Engineer: The target is a HEPN domain-containing protein from Erysipelotrichaceae. The site mixes charged and small nonpolar side chains on helices with a proline-bearing loop. How does a nanobody cover the greasy parts without leaving polar groups buried and unpaired?

The target sequence is: MPIQLNTKEFYWIKKALDAARDSISRGWYQSALLELRKPAKRLAEQPLPNRLQALVLLTQAQAYRGLNSTTKELKSLKAAQEIFTGIEDSDSNESIACSDRIREIETILTK

The starting nanobody is: QVQLQESGGGLVQPGGSLRLSCAASGTISSISKMGWYRQAPGKERELVASIYGKHTTYYAESVEGRFTISRDNVKNTLYLQMNSLKPEDTAMYYCRDFNTGSWGQGTQVTVSS

The two are predicted to dock like this:
Amino acid sequence: MPIQLNTKEFYWIKKALDAARDSISRGWYQSALLELRKPAKRLAEQPLPNRLQALVLLTQAQAYRGLNSTTKELKSLKAAQEIFTGIEDSDSNESIACSDRIREIETILTK
Amino acid sequence: QVQLQESGGGLVQPGGSLRLSCAASGTISSISKMGWYRQAPGKERELVASIYGKHTTYYAESVEGRFTISRDNVKNTLYLQMNSLKPEDTAMYYCRDFNTGSWGQGTQVTVSS
């Protein structure tokens, strides 16, 4: 298995991510998760996570949110937050939104 | 250089549990990525589970919900808790450090009546 993504792999993962986002916008949350299964596997095989993996995790979190699967949403968000920190991308809009959602969920769970 | 040694394999009945350990000699960063692979006879080695940091885990679909990967950075040890074992889980299990590309020598898991 190649260690790093090649251009062809990057492209099909981005297409799958776009398709999953479209499915989420239509309320097809389980379809979105299915579409992300192979991208998540390939990204997990990389030596180190990258921004694309964090974005897949955020999209999975959005699907879990739509399914009211709060525990799985939180797990996906924490994994994405960890990647954003590790690649030094804590200031992006996606990273900030991720942290804000984690705080919101944890506040609800402690009430 | 990182040297990896797996342990905890054995023979168990279907539905049983095992906990695999992978001891690392050398320095492992808390941010480093490690994982468990398995290889059944006549098949390619496949990624079973991986962990980066504390929260970024991956599980193969065939083991999701049954296996749990974890690590102890003080002991430099990677774990795989395997529950509800099935005959299909029979394989040699290998620990890998993704940063160095190092592999352990493997530990055999056999699930049979």
């Amino acid at each position: 298995m190649p260690i790093q993504l090649n251009t062809k792999e990057f492209y099909w993962i981005k297409k799958a991510l776009d398709a999953a986002r479209d499915s989420i916008s239509r309320g097809w949350y389980q379809s979105a998760l299915l579409e992300l299964r192979k991208p998540a596997k390939r990204l997990a095989e990389q030596p180190l996570p990258n921004r694309l993996q964090a974005l897949v995790l955020l999209t999975q979190a959005q699907a879990y949110r739509g399914l009211n699967s709060t525990t799985k949403e939180l797990k996906s968000l924490k994994a994405a937050q960890e990647i954003f920190t590790g690649i030094e991308d804590s200031d992006s809009n996606e990273s900030i939104a991720c942290s804000d959602r984690i705080r919101e969920i944890e506040t609800i769970l402690t009430k | 250089q990182v040297q990896l040694q797996e342990s905890g394999g054995g023979l168990v009945q279907p539905g049983g549990s095992l906990r695999l350990s992978c001891a690392a000699s050398g320095t492992i960063s808390s941010i480093s990525k490690m994982g468990w692979y398995r290889q059944a006879p006549g098949k390619e080695r496949e990624l079973v589970a991986s962990i980066y940091g504390k929260h970024t885990t991956y599980y193969a679909e065939s083991v999701e919900g049954r296996f749990t990967i974890s690590r102890d950075n003080v002991k430099n040890t990677l774990y795989l808790q395997m529950n509800s074992l099935k005959p299909e889980d029979t394989a040699m299990y290998y620990c890998r450090d993704f940063n160095t590309g190092s592999w352990g020598q493997g530990t055999q898991v056999t699930v049979s009546s």

Analyst: Every structure and binding effect here is computed, and none is measured. Numbering runs sequentially along each chain, not by an antibody scheme. Each candidate is compared with the parent, the best design up to that point.

Engineer: Take the binder's tyrosine 52 to isoleucine. In CDR2, the tyrosine rests against target Pro49, Glu82 and Ile83.

Analyst: Computed binding goes down sharply, and no reliable complex emerges. A short, branched side chain probably cannot span the loop and helix as the ring does.

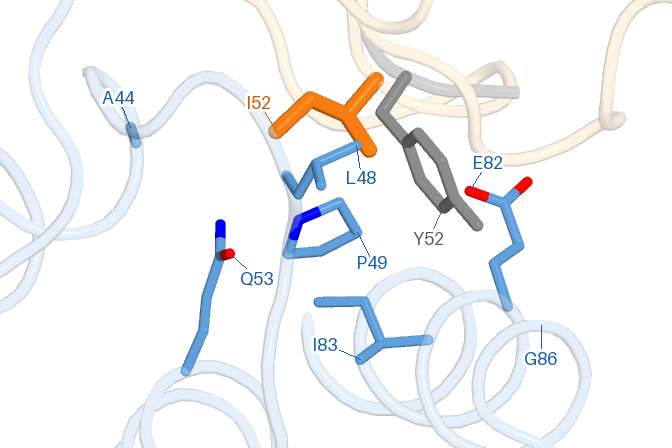
Tyrosine 52 to isoleucine near target Pro49, Glu82 and Ile83, with the old side chain gray, the new one orange and target residues blue. Each close-up shows one of several predicted models, with close polar atoms joined by dashes; the discussion ignores those that don't recur across predictions.

Engineer: What about glycine 53 to alanine? This CDR2 glycine only grazes target Glu82.

Analyst: The candidate is a much poorer predicted binder. Ala53 presses against Glu82, while the binder's framework Glu61 loses its packing on target Arg37. The added methyl may crowd the turn and shift the nanobody.

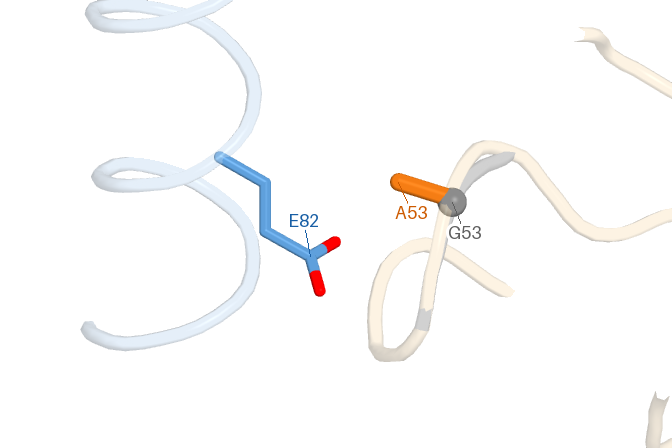
Glycine 53 to alanine beside target Glu82.

Engineer: Consider lysine 54 to tyrosine, threonine 56 to arginine and phenylalanine 98 to lysine together. Lys54's backbone hydrogen-bonds to target Glu82. Thr56 bonds to Glu82 and the Ala79 backbone and lies against Ala79 and Ile83. Phe98, in CDR3, covers target Pro47.

Analyst: That is far inferior by the score, with no dependable placement. Putting charges against nonpolar surfaces could be costly, but the swaps cannot be separated here.

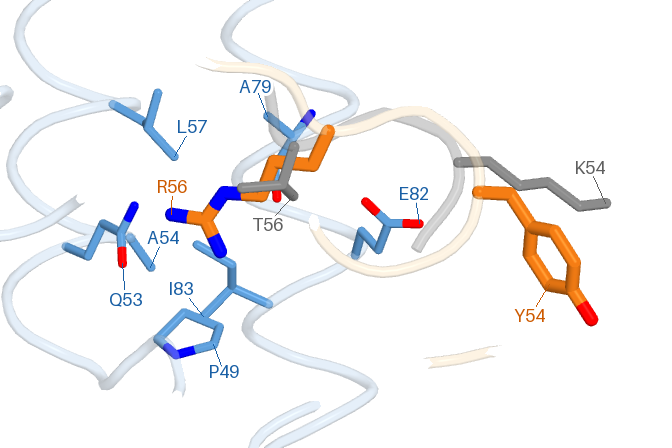
Threonine 56 to arginine and lysine 54 to tyrosine, laid onto the parent's pose near target Ala79, Glu82 and Ile83.

Engineer: How does histidine 55 to lysine fare? The histidine packs against target Lys78 and Glu82, and its backbone bonds to Glu82.

Analyst: It makes a far poorer predicted binder, whose position is uncertain. Lysine could in principle pair with Glu82, but it may instead be repelled by Lys78.

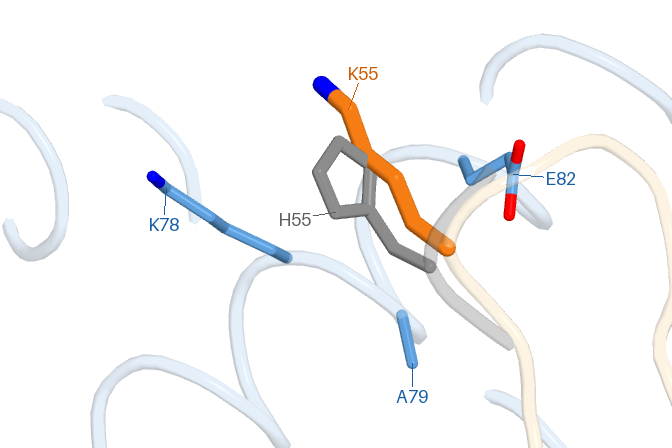
Histidine 55 to lysine near target Lys78, Ala79 and Glu82.

Engineer: And phenylalanine 98 to lysine alone, replacing the ring on target Pro47?

Analyst: Computed binding drops steeply, leaving no trustworthy pose. This swap is therefore damaging even without its earlier companions. Proline presumably favors a nonpolar neighbor over a flexible, charged one.

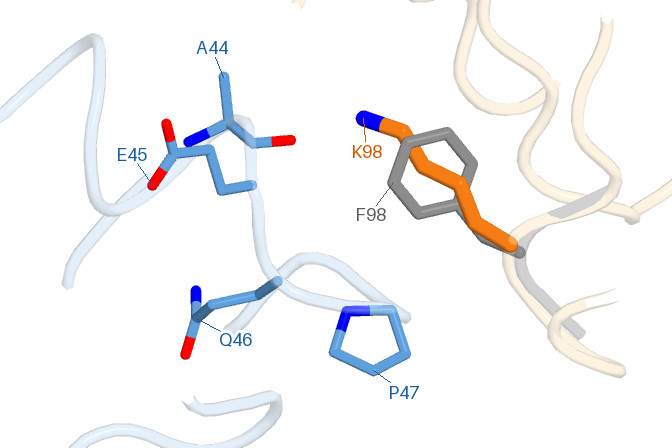
Phenylalanine 98 to lysine, laid onto the parent's pose near target Glu45 and Pro47.

Engineer: Suppose we combine glycine 53 to histidine, lysine 54 to arginine and threonine 56 to methionine. All three sit by target Glu82, and Thr56 also meets Ala79 and Ile83.

Analyst: The result is greatly inferior by the score, and the docking is unresolved. Since even alanine does badly at 53, histidine is a suspect, though any of the swaps could contribute.

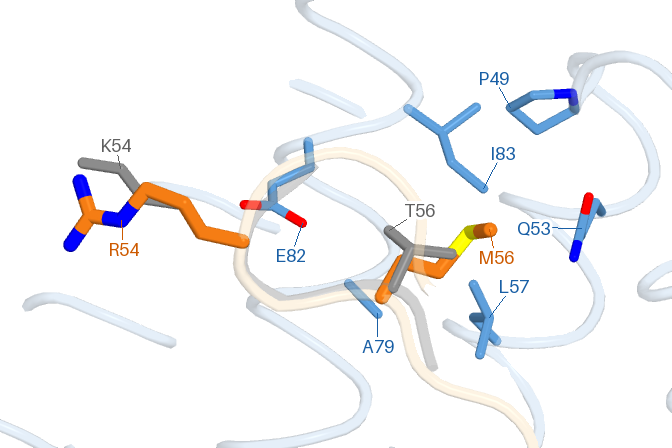
Threonine 56 to methionine and lysine 54 to arginine near target Ala79, Glu82 and Ile83.

Engineer: What does phenylalanine 98 to valine do to the contact with target Pro47?

Analyst: The candidate is a poorer predicted binder. Val98 only brushes target Pro2 and Pro47. It keeps the nonpolar character but seems too short to replace the ring's packing.

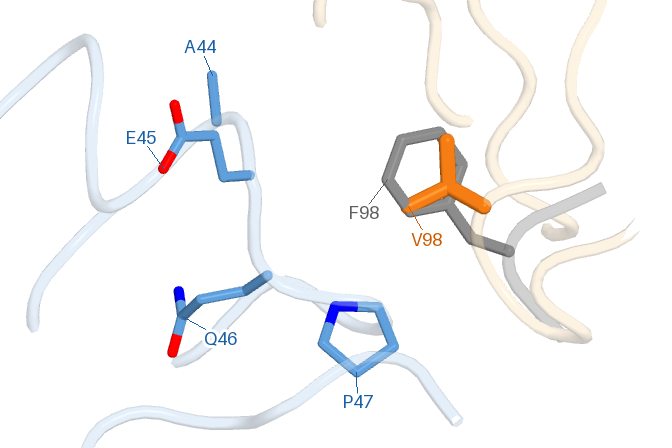
Phenylalanine 98 to valine near target Glu45 and Pro47.

Engineer: Now tyrosine 52 to arginine, where the ring lies on target Pro49, Glu82 and Ile83?

Analyst: Computed binding goes down a long way, with no credible arrangement of the chains. A possible salt bridge to Glu82 apparently does not pay for losing the ring against proline and isoleucine.

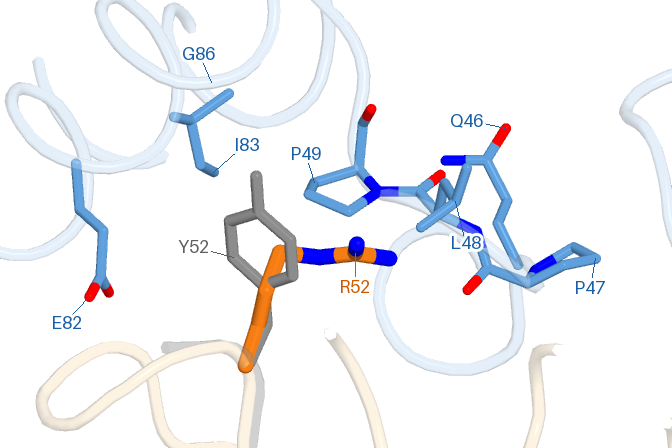
Tyrosine 52 to arginine, laid onto the parent's pose near target Pro49, Glu82 and Ile83.

Engineer: And tyrosine 52 to leucine, against those same target residues?

Analyst: It too is far inferior by the score and finds no settled pose. Taken with isoleucine, this suggests that being hydrophobic is not enough. Tyrosine's flat shape, reach or hydroxyl may matter.

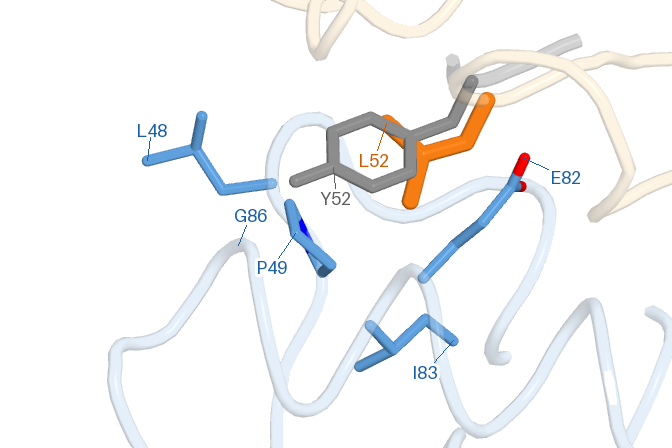
Tyrosine 52 to leucine near target Leu48, Pro49 and Ile83.

Engineer: What about asparagine 99 to threonine? This CDR3 residue has no persistent contact with the target.

Analyst: That is a better predicted binder, and it becomes the parent. Thr99 makes no persistent contact either, so the contacts do not explain the gain. An effect on the loop's shape is one possibility.

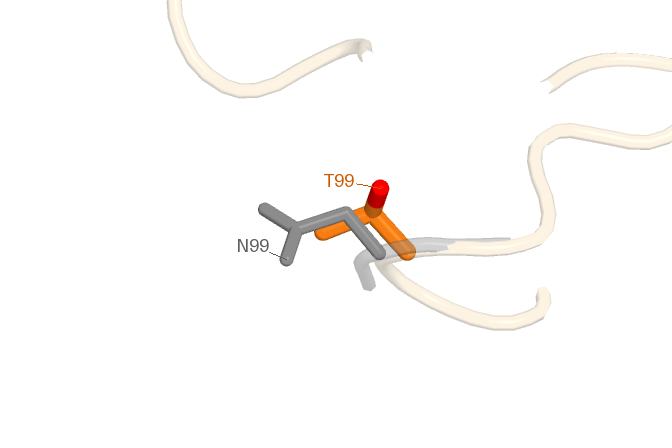
Asparagine 99 to threonine, with no target residue close enough to be drawn.

Engineer: With Thr99 in place, consider tyrosine 58 to methionine. This CDR2 ring lies along target Ala40, Lys41 and Ala44.

Analyst: Computed binding falls heavily, and the complex cannot be placed with confidence. Small alanines and a lysine's hydrocarbon stem likely offer a shallow surface that suits a ring better than a flexible chain.

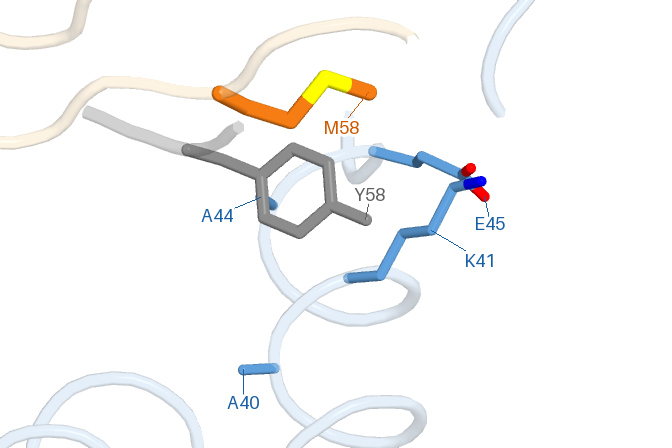
Tyrosine 58 to methionine near target Ala40, Lys41 and Ala44.

Engineer: How about phenylalanine 98 to glycine? In this parent the ring contacts target Glu45 as well as Pro47.

Analyst: The candidate is a much poorer predicted binder. Gly98 scarcely reaches Pro47, and new packing of binder Lys33 on target Ala44 does not compensate. Removing the side chain probably uncovers the patch and loosens CDR3.

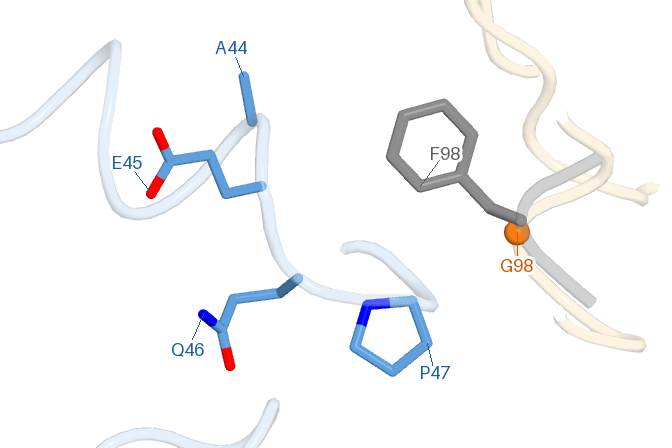
Phenylalanine 98 to glycine near target Glu45 and Pro47.

Engineer: Take tyrosine 52 to isoleucine, tyrosine 58 to phenylalanine and arginine 96 to tryptophan. Tyr52 meets target Pro49 and Glu82, Tyr58 meets Ala40, Lys41 and Ala44, and Arg96 has no lasting target contact.

Analyst: By the score it is far inferior, with no convincing pose. Ile52 is already harmful alone in the starting design and may account for this, so we learn little about the other swaps.

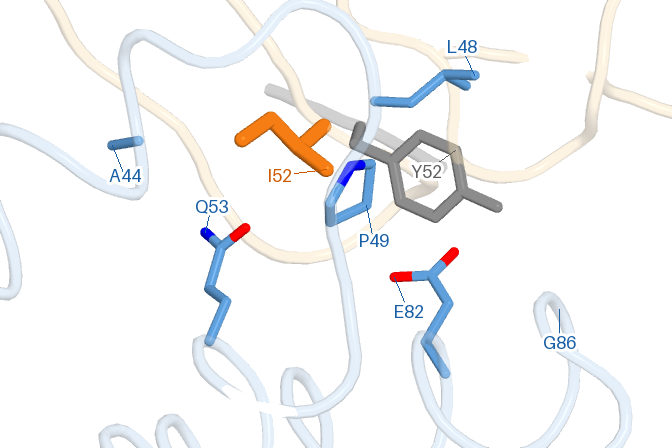
Tyrosine 52 to isoleucine near target Leu48, Pro49 and Glu82.

Engineer: Then lysine 33 to arginine, threonine 56 to valine and phenylalanine 98 to isoleucine? Lys33, in CDR1, hydrogen-bonds to the backbone of target Ala44 and Gln46. Thr56 bonds to Ala79 and Glu82 and packs on Ala79 and Ile83, while Phe98 covers Glu45 and Pro47.

Analyst: Computed binding goes up, and all three swaps pass into the new parent. Arg33 bonds to the backbone of target Leu43, Ala44 and Gln46 and to Gln53, and lies against Ala44 and Pro49. Val56 gives up threonine's hydrogen bonds but nestles against Ala79, Glu82 and Ile83. Ile98 only skims the stretch from Ala44 to Pro47.

The binder's Thr99 now bonds to the target's Pro47 backbone, and both Thr99 and Tyr52 pack on target Leu48. Tyr52 and His55 lose their packing on Glu82. A closer fit to the target's loop may be the reason, but this candidate cannot assign credit to any one swap.

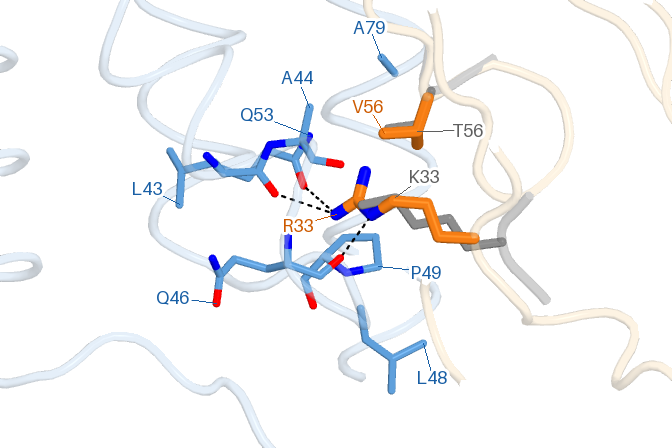
Lysine 33 to arginine and threonine 56 to valine near target Leu43, Ala44, Gln46, Gln53 and Ala79.

Engineer: From there, what of tyrosine 52 to tryptophan, lysine 54 to valine and tyrosine 58 to glutamine? Tyr52 sits on target Leu48 and Pro49, Lys54's backbone bonds to Glu82, and Tyr58 spans Ala40, Lys41 and Ala44.

Analyst: They give a far poorer predicted binder. Trp52 contacts Pro49, Glu82 and Ile83 but misses Leu48, and Gln58 keeps the alanines but loses Lys41. Val54 retains the backbone bond, and His55 regains packing on Glu82. Either tyrosine replacement might spoil the fit, though neither is isolated.

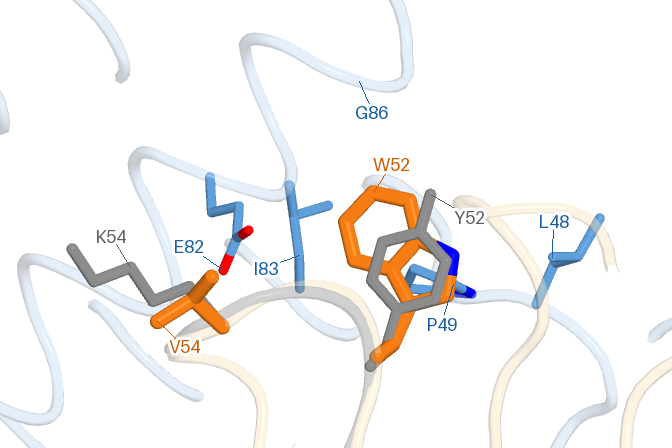
Tyrosine 52 to tryptophan and lysine 54 to valine near target Leu48, Pro49, Glu82 and Ile83.

Engineer: Consider serine 50 to leucine, tyrosine 52 to phenylalanine and lysine 54 to threonine. Ser50 lightly touches target Ala44, Tyr52 rests on Leu48 and Pro49, and Lys54's backbone holds Glu82.

Analyst: Computed binding goes down markedly, and no reliable pose remains. Leucine might crowd Ala44, or the missing hydroxyl at 52 might matter. The combination leaves the cause open.

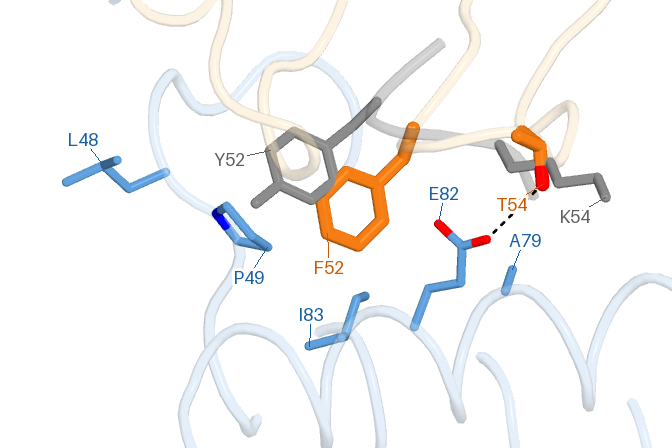
Tyrosine 52 to phenylalanine and lysine 54 to threonine near target Leu48, Pro49 and Glu82.

Engineer: What happens with arginine 33 to lysine alone? The arginine bonds to target Gln53 and the backbone of Leu43, Ala44 and Gln46, and packs against Ala44 and Pro49.

Analyst: The reversal is inferior by the score. Lys33 keeps the backbone bonds and touches Leu48, but loses Gln53 and the packing on Ala44 and Pro49. This isolates a contribution from arginine, whose broad, flat guanidinium probably reaches more partners than lysine's amine.

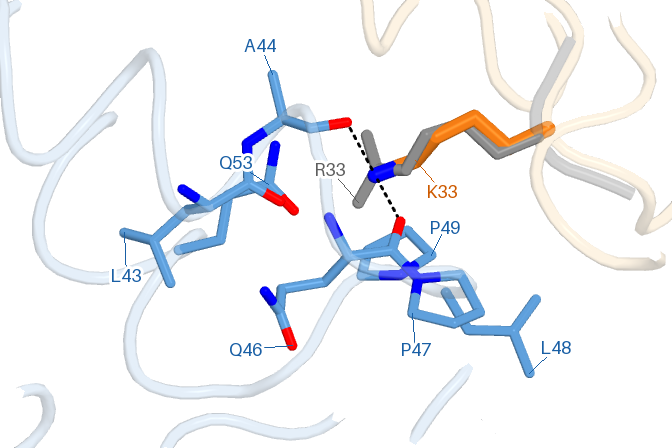
Arginine 33 to lysine near target Leu43, Ala44, Gln46 and Gln53.

Engineer: And arginine 33 to isoleucine, amid those same backbone groups and Gln53?

Analyst: It is a much poorer predicted binder. Ile33 packs against target Leu48 and Pro49 but makes none of arginine's hydrogen bonds. The binder's Tyr52 and Thr99 lose Leu48, and new contacts from binder Leu47 to target Glu45 and from His55 and Val56 to Glu82 do not offset that. The target's backbone carbonyls likely need a donor here.

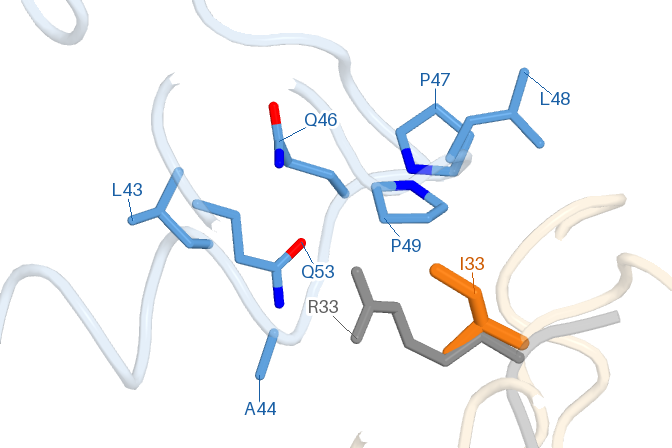
Arginine 33 to isoleucine near target Gln46, Leu48, Pro49 and Gln53.

Engineer: Which design comes out best overall?

Analyst: The one carrying lysine 33 to arginine, threonine 56 to valine, phenylalanine 98 to isoleucine and asparagine 99 to threonine. It is a far better predicted binder than the start, with a confidently modelled interface.

Its sequence is: QVQLQESGGGLVQPGGSLRLSCAASGTISSISRMGWYRQAPGKERELVASIYGKHVTYYAESVEGRFTISRDNVKNTLYLQMNSLKPEDTAMYYCRDITTGSWGQGTQVTVSS

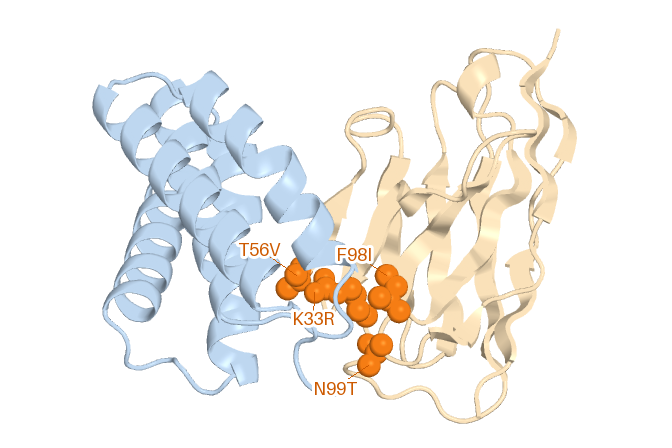
The final complex, with the target pale blue, the binder pale orange and side chains that differ from the start as orange spheres.

Engineer: So what does this target want from a binder?

Analyst: The predictions favor a long hydrogen-bond donor at binder position 33, best met by arginine, facing the target's Leu43, Ala44 and Gln46 backbone and Gln53. They favor tyrosine at 52, over target Leu48 and Pro49, and at 58, along Ala40, Lys41 and Ala44. Gly53 and His55 are best kept, with the backbone of 54 and 55 bonding to target Glu82.

Thr99 is favored and ends up against target Pro47 and Leu48. Position 98 appears to want a sizable nonpolar side chain, and Val56 fits against target Ala79 and Ile83, though neither Ile98 nor Val56 is tested alone. Framework Leu47 on target Ala44 and the salt bridge from Glu61 to target Arg37 complete the interface, but are never varied.

The predictions argue against aliphatic replacements for either tyrosine, added bulk at 53, a nonpolar residue at 33, a small one at 98, and positive charge at 52, 55 or 98.